# Substitutions in a helical minibinder against CMP deaminase

The target is CMP deaminase, an enzyme of pyrimidine nucleotide metabolism. Its site comprises a helical face of aromatic, aliphatic and charged side chains, a neighboring strand and nearby loops. The binder is a 65-residue minibinder with two helices.

Target sequence: MSITKEKALKFLKEADFKAKLFSKDNKRKVGAIILEKDSLIQLSCGYNGLPRKLKETKKRWSKKNKDLYVIHAETNAIIQASRTNSNINNSIMVCNRFPCHNCCLNIIQAGIKLLITVEPEWNSLSKKWKKSFYASKEMLDELKIDIIFFKESELI

Starting binder sequence: HFKYSMEELEYQIRYFREELQQFARELRRPGLSPSSRRRARYFYDETRIIIRAVAEMIREKRRKN

Structure prediction before any mutation:
């Protein structure tokens, strides 16, 4: 993949800023952009939230229930490409958070070949998140899907 | 939003105004396929929403000064 590190950071900052505007998750605002590999044209984007037109309620956004109703930004971006009939095979994903194992499966099956993201604080992750993020990292490494990591401090 | 400095907001509105012009140029290209038009229209519309939101933040921050 030929994207420069400077351009990668610009798109990562864009994903982060858009997430701050569009995500309704008060605790974790996640944004994903999918880029065409050569031209860097934006093919799709997505933010974490409830499905379109589903009623926004405090119950659905509660810590207890969020996992039942909330679609993740990475997956939302992949599905949005379907709505515009955009081909995302061999594409680049930019996401302001490292993917959990479920989103990583979707990234792999979508044919995304480069991930630009924020490196998790590996040593401070809960046991649950360690298990999930290590599974993601293992799969990406095995399949030789490239990762460009930035630190959260570089988004400022 | 309260967390953004005026300098950051001015950078962001300039950045997205440039993106808006790029999507507008794409929409004006002759022979644009239906899928490419849907994609470019989506991003054009989203970018307009972003610009309106940032402009409102700038107005609110100026009101405080």
């Amino acid at each position: 993949m030929s994207i420069t590190k400077e351009k990668a950071l610009k798109f990562l900052k864009e994903a982060d800023f858009k997430a701050k505007l569009f995500s309704k998750d008060n605790k974790r605002k996640v944004g994903a952009i999918i880029l065409e590999k050569d031209s860097l044209i934006q093919l799709s984007c997505g933010y974490n939230g409830l499905p379109r037109k589903l009623k926004e309620t405090k119950k659905r956004w509660s810590k207890k229930n969020k996992d039942l109703y909330v679609i993740h930004a990475e997956t939302n971006a992949i599905i949005q490409a379907s709505r515009t009939n955009s081909n995302i095979n061999n594409s680049i994903m930019v996401c302001n958070r490292f993917p959990c194992h479920n989103c990583c499966l979707n990234i792999i099956q979508a044919g995304i070949k480069l991930l630009i993201t924020v490196e998790p604080e590996w040593n401070s992750l809960s046991k649950k998140w360690k298990k999930s993020f290590y599974a993601s990292k293992e799969m990406l490494d095995e399949l030789k899907i490239d990762i460009i990591f930035f630190k959260e401090s570089e988004l400022i | 939003h309260f967390k953004y400095s005026m300098e950051e907001l001015e950078y962001q509105i300039r950045y997205f105004r440039e993106e808006l012009q790029q999507f507008a140029r794409e929409l004006r290209r002759p022979g644009l396929s239906p899928s490419s038009r849907r994609r470019a229209r989506y991003f054009y519309d989203e970018t307009r929403i972003i610009i309106r939101a940032v402009a409102e933040m700038i107005r609110e921050k100026r009101r405080k000064n």

All structures, and all judgments of whether binding rises, falls or holds, are computed rather than measured. Each mutant is made from the best design so far and compared with it.

## Helix 2 and the target's helix and strand

If the binder undergoes S35Q+E46V+I50M, its complex with the target is predicted to form far less readily. Originally, Ser35 touches target Asn85, Glu46 makes a salt bridge to target Lys18 and a hydrogen bond to Tyr47, and Ile50 rests on target Lys18, Leu21 and Phe22. Valine cannot make those polar bonds, but the mutant has no reliable pose, so the cause remains open.

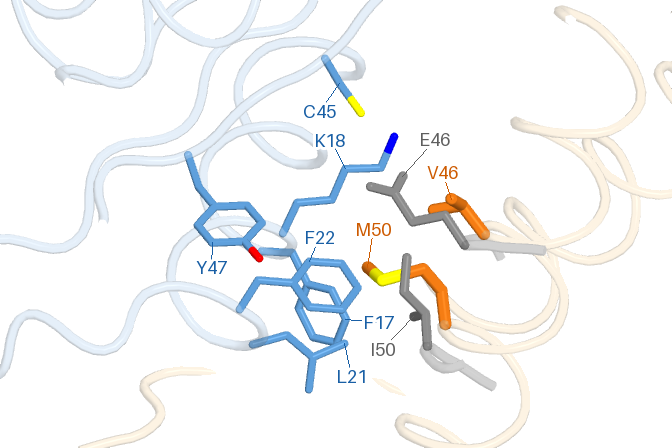
I50M and E46V near target Lys18, Leu21, Phe22 and Tyr47, with old side chains gray, new ones orange and target residues blue. These views use one predicted model apiece and draw its polar contacts as dashes; a bond that most other predictions lack is treated as absent in the text.

Relative to the best design so far, still the starting one, R38D+R39S+F43S seems to strongly disfavor complex formation. Arg38 originally contacts target Thr84, Arg39 bonds to the backbone of target Gln42, and Phe43 covers target Gln42 through Cys45. Shortening all three plausibly removes too much contact surface, although the mutant cannot be placed with confidence.

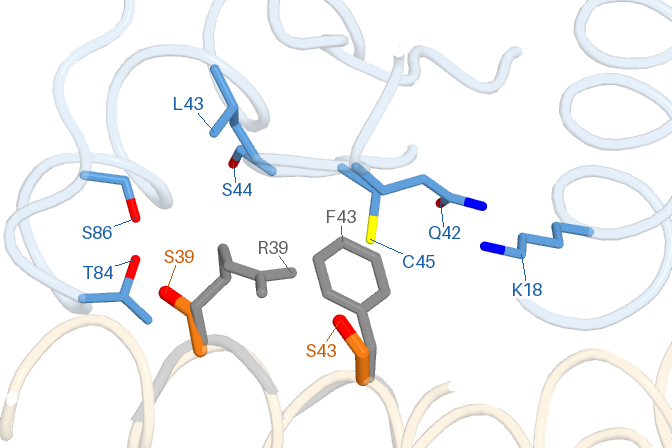
R39S and F43S, laid onto the earlier design's pose, near target Gln42, Leu43, Ser44 and Cys45.

## The aromatic contacts of both helices

The computed verdict on Q12F is beneficial. In helix 1, Phe12 lies against target Phe17 as glutamine did, and binder Ala53 gains contact with target Leu21. An aromatic ring probably suits this hydrophobic neighbor better than a polar amide does. The substitution is carried forward.

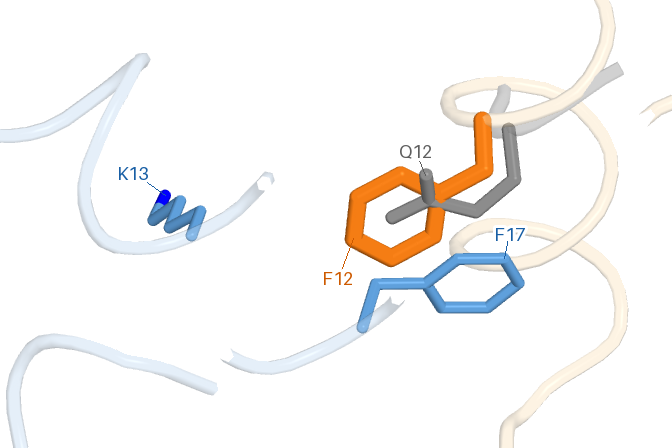
Q12F beside target Lys13 and Phe17.

With Y11Q+Y42I, the predicted hold on the target loosens. Gln11 loses tyrosine's marginal contact with target Lys10. In helix 2, Tyr42 lay against target Cys45 and Gln80, whereas Ile42 only grazes Gln80 and Thr84. Binder Phe16 also loses target Lys18, and contacts gained elsewhere apparently do not compensate.

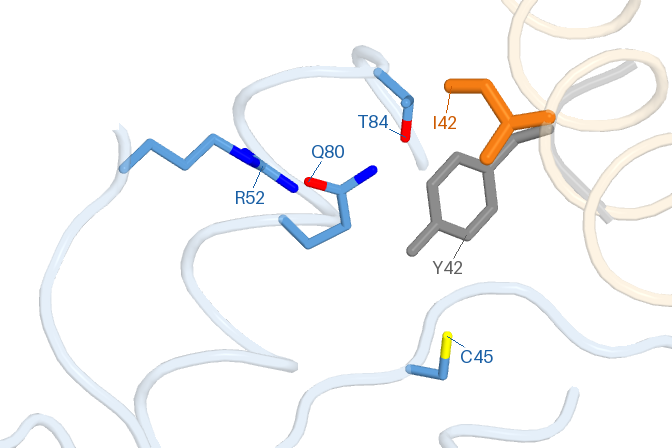
Y42I near target Cys45, Gln80 and Thr84.

When introduced into this binder, F16V+Y42Q is predicted to impair binding severely. No dependable pose emerges. Phe16 in helix 1 normally spans target Glu14, Phe17 and Lys18, which valine may be too short to do, but its effect cannot be separated from that of replacing Tyr42.

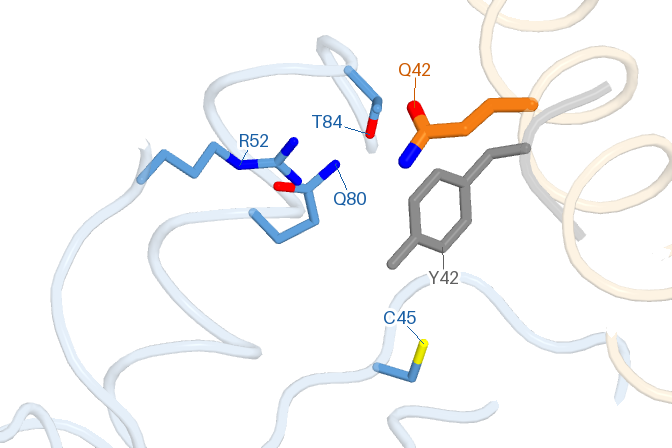
Y42Q near target Cys45, Gln80 and Thr84.

For F2M+Y11W+Y42M, the prediction is favorable. Met2, in the N-terminal loop, keeps phenylalanine's contact with target Lys20 and trades Lys29 for Phe17. Trp11 lies against target Lys10 and Lys13, its larger ring perhaps covering their aliphatic stems better. Met42 only skims target Gln80, so Tyr42's packing appears dispensable here. Binder Arg39 shifts its hydrogen bond from target Gln42 to Ser86. All three are retained, with no single one isolated as the cause.

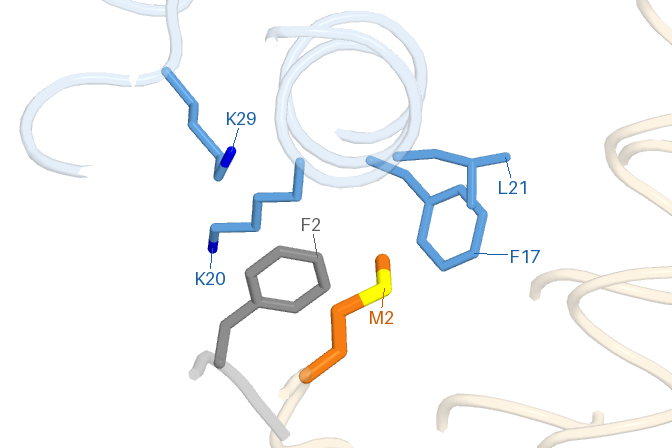
F2M among target Phe17, Lys20, Leu21 and Lys29.

## Along helix 2

If the binder undergoes R38E+R48E, the complex is expected to form about as readily. In the current design, neither position contacts the target consistently, before or after substitution, which may explain why both charge reversals are tolerated. Neither is kept.

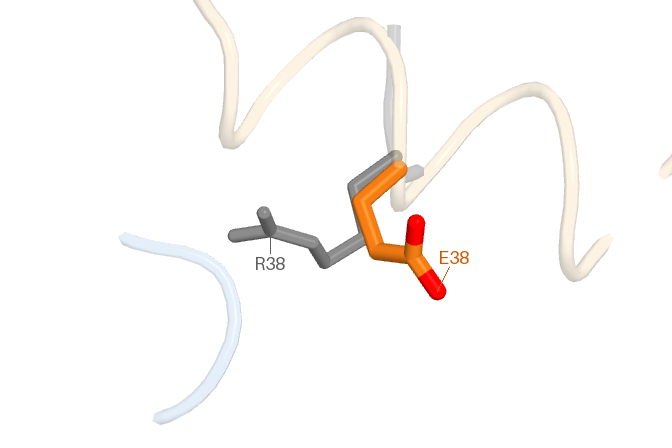
R38E, with no target residue close enough to be drawn.

Relative to the best design so far, A53Y+V54F seems to greatly disfavor complex formation in the model. Tyr53 adds target Phe17 to alanine's contact with Leu21, and Phe54 meets Phe17 as valine did. However, binder Phe12 loses Phe17 and Glu8 loses target Ile156. The new rings may crowd helix 1 away from its partners.

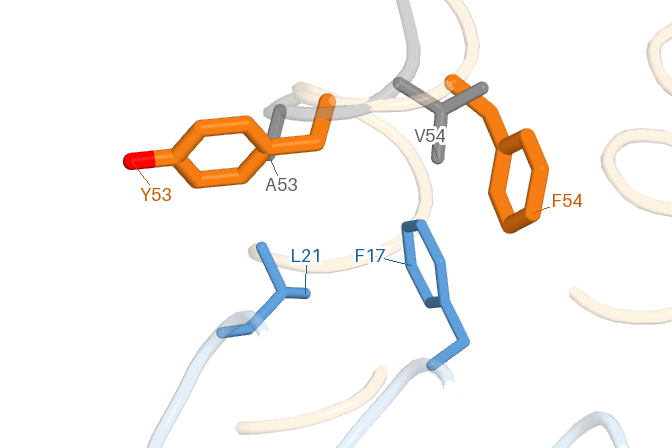
A53Y and V54F against target Phe17 and Leu21.

The computed verdict on R38E alone is inconsequential. Neither arginine nor glutamate engages the target steadily, consistent with the earlier double reversal. Arg38 stays.

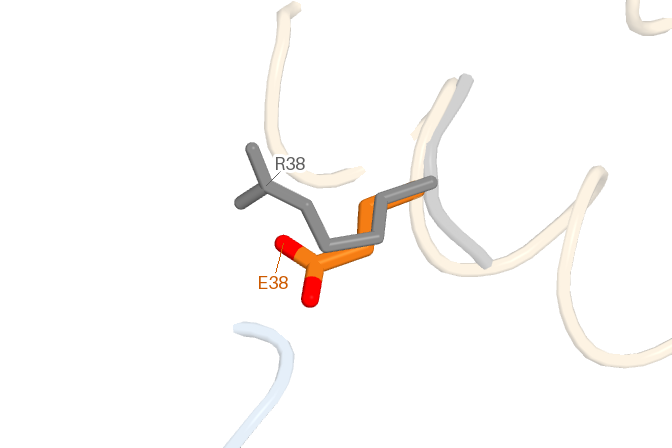
R38E, shown without target residues because none lies near enough.

With S35G, the modelled hold on the target is essentially unchanged. Serine brushes target Thr84 and Asn85, and glycine only Thr84, so little is lost. New contacts from binder Arg38 to the backbone of target Arg83 and from Met42 to target Gln80 bring no evident advantage, and Ser35 stays.

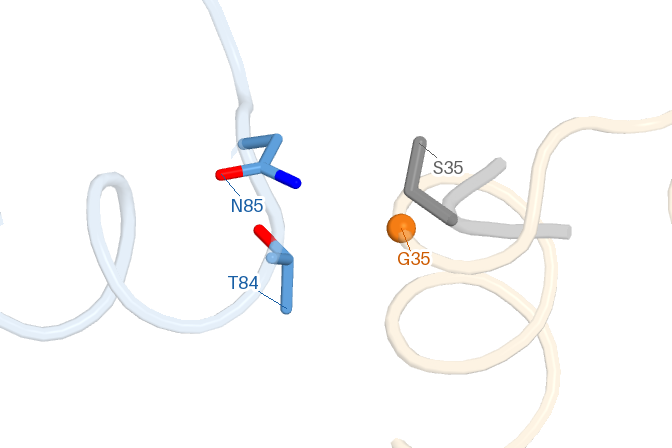
S35G beside target Thr84 and Asn85.

When introduced together, E26M+S35G+R48E has no appreciable effect on predicted binding. Positions 26, in helix 1, and 48 lack persistent target contacts with either side chain, while Gly35 again just reaches target Thr84. These positions appear peripheral, and the mutant is set aside.

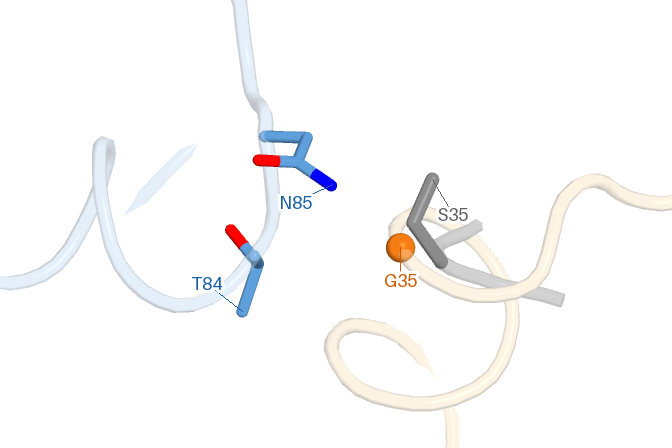
S35G from the triple mutant, near target Thr84 and Asn85.

For I50L+V54Y, the prediction is strongly unfavorable. Ile50 contacts target Phe17, Lys18, Leu21 and Phe22, but leucine misses Phe22. Tyr54 hardly reaches Phe17, on which valine sat. Binder Phe12 again loses Phe17, and Tyr15 loses its hydrogen bond to target Glu14. Both mutants with a ring at 54 thus fare poorly, suggesting limited room, although each carries a second substitution.

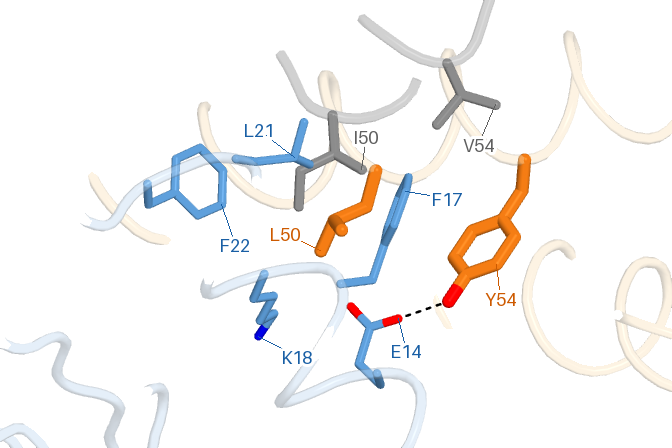
I50L and V54Y near target Phe17, Lys18, Leu21 and Phe22.

If the binder undergoes R41Q+E46Q, the complex is predicted to form about as readily. Position 41 makes no lasting target contact either way. Gln46 replaces the salt bridge to target Lys18 with a hydrogen bond and preserves the contacts with Tyr47 and Phe22. Hydrogen bonding therefore seems sufficient without the charge. Neither substitution is adopted.

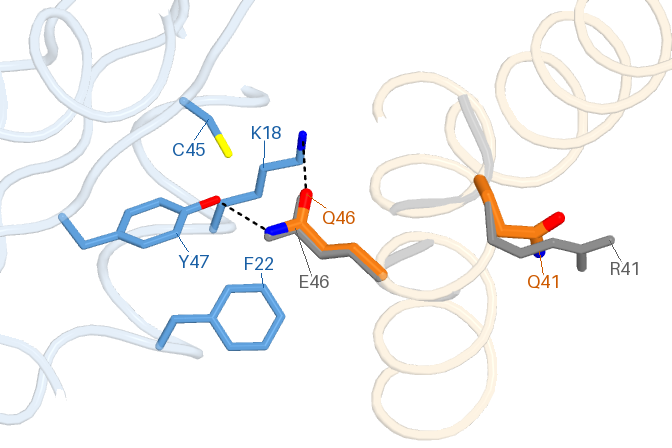
E46Q and R41Q, with target Lys18, Phe22 and Tyr47.

Relative to the best design so far, F43L seems to leave modelled complex formation unaffected. Of the target stretch from Gln42 to Cys45 that phenylalanine covers, leucine retains only Gln42. New contacts from binder Phe23 to target Gln42 and from Met2 to target Leu21 may offset the loss. Phe43 stays.

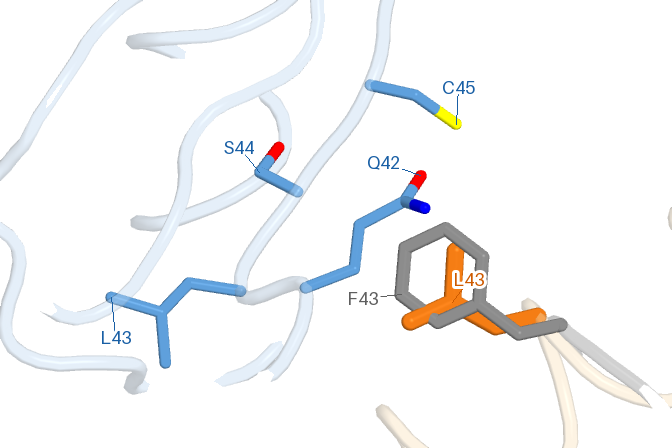
F43L beside target Gln42, Leu43, Ser44 and Cys45.

The computed verdict on R25G+F43L is likewise inconsequential. Leu43 again contacts only target Gln42, with binder Phe23 joining it there. Position 25 in helix 1 has no regular target partner as arginine or glycine. The pair is not retained.

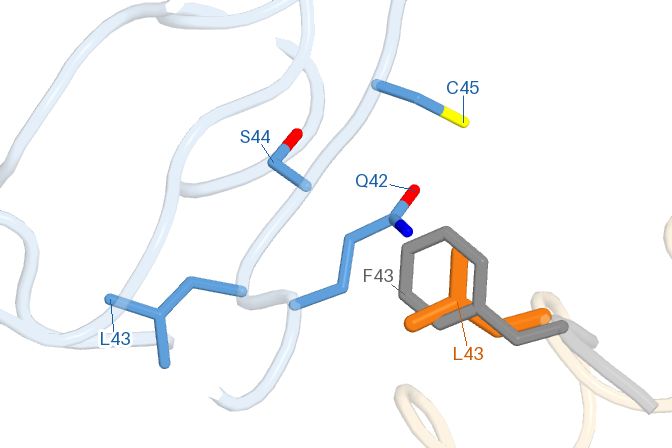
F43L from the double mutant, near target Gln42 through Cys45.

## The rim and the hydrophobic center

With E26M, the predicted hold on the target stays about the same. Methionine packs against target Ile41, where glutamate had no stable contact. The pairing is chemically reasonable but apparently adds little, and Glu26 stays.

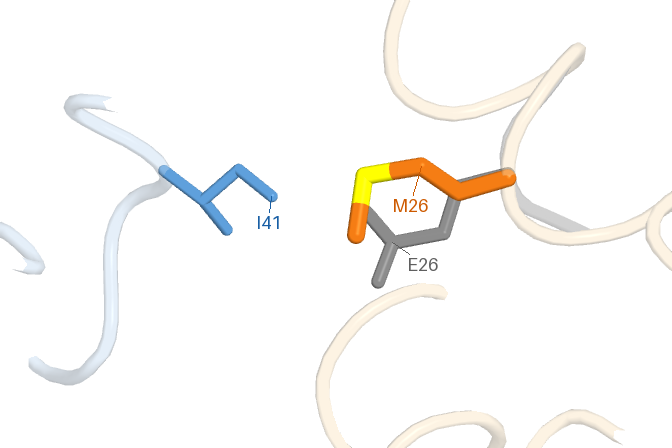
E26M beside target Ile41.

When introduced into this binder, E19L+V54I improves predicted binding. Glu19 in helix 1 hydrogen-bonded to target Gln42 but sat near the like charge of target Glu14. Leucine gives up the bond and only lightly touches Glu14, presumably relieving repulsion. Ile54 keeps valine's contact with target Phe17, adding modest bulk without a ring, and binder Met2 gains target Leu21. Their separate contributions are unresolved, and both are carried forward.

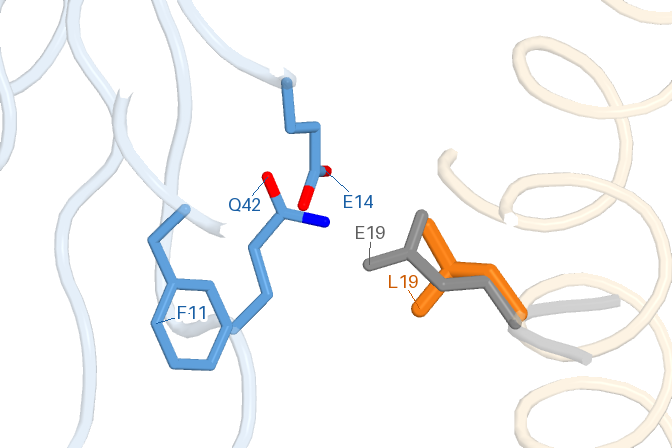
E19L near target Phe11, Glu14 and Gln42.

For S35G+R38E+E46Q, the prediction is no appreciable effect. Gly35 remains marginal at target Thr84, which Glu38 now contacts. Gln46 hydrogen-bonds to target Lys18 in place of the salt bridge and keeps Phe22, but loses the bond to Tyr47. Binder Phe16 also loses Lys18. These changes appear tolerated, but none is adopted.

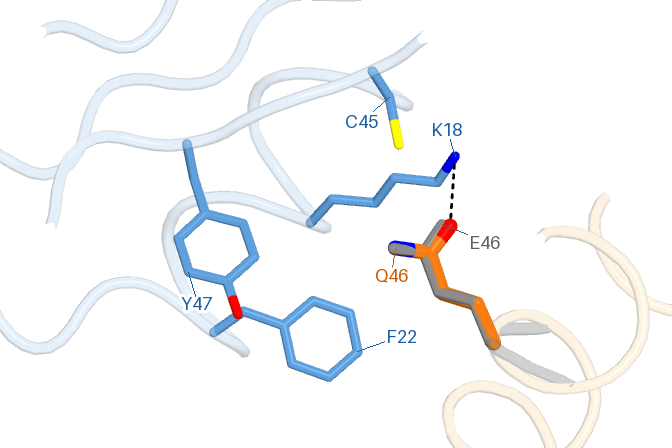
E46Q near target Lys18, Phe22 and Tyr47.

If the binder undergoes E26M+S35G, the complex is expected to form about as readily. Met26 makes fuller contact with target Ile41 than glutamate does, Gly35 loses serine's faint contact with target Asn85, and binder Trp11 loses target Lys13. As when made singly, the substitutions offer no clear gain and are not kept.

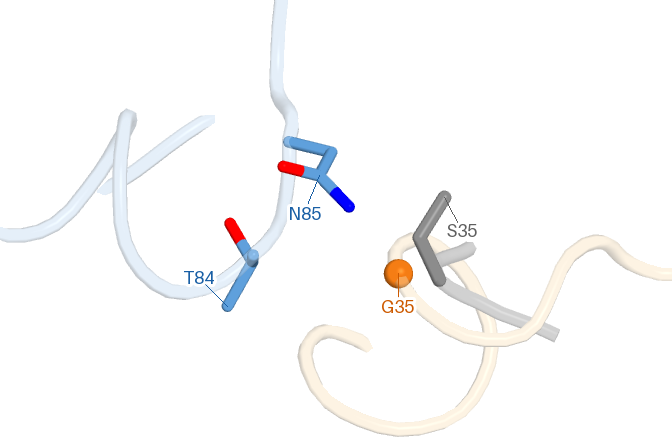
S35G from the double mutant, beside target Thr84 and Asn85.

## The resulting interface

The best design overall carries F2M+Y11W+Q12F+E19L+Y42M+V54I. It is predicted to bind far better than the starting design, with a confidently modelled interface.

Final binder sequence: HMKYSMEELEWFIRYFRELLQQFARELRRPGLSPSSRRRARMFYDETRIIIRAIAEMIREKRRKN

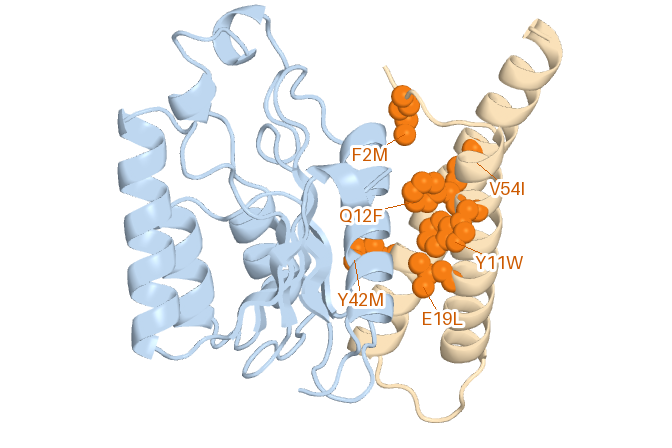
The whole final complex, with the target pale blue, the binder pale orange and side chains that differ from the start as orange spheres.

The predictions favor hydrophobic coverage of target Phe17, Leu21 and Phe22. Binder Met2, Tyr4, Phe12, Phe16, Ile50 and Ile54 surround Phe17, while Ala53 meets Leu21 and Ile49 meets Phe22. Phenylalanine at 12 is the only gain shown by a single substitution. Combined substitutions support an aromatic at 16, tryptophan at 11 against target Lys10 and Lys13, isoleucine at 50, and compact aliphatic side chains at 53 and 54.

The favored polar contacts are glutamate or glutamine at binder position 46, facing target Lys18, and the hydrogen bonds from binder Tyr15 to target Glu14 and Arg39 to target Ser86. Position 43 accepts phenylalanine or leucine near target Gln42, and position 42 accepts methionine. The substitutions tried at 25, 26, 41 and 48 matter little, as do glycine at 35 and glutamate at 38.

Mostly on the evidence of combined substitutions, the predictions argue against rings at 53 and 54, an acidic residue at 19 beside target Glu14, and small side chains in place of Phe16, Arg39, Phe43 or Glu46.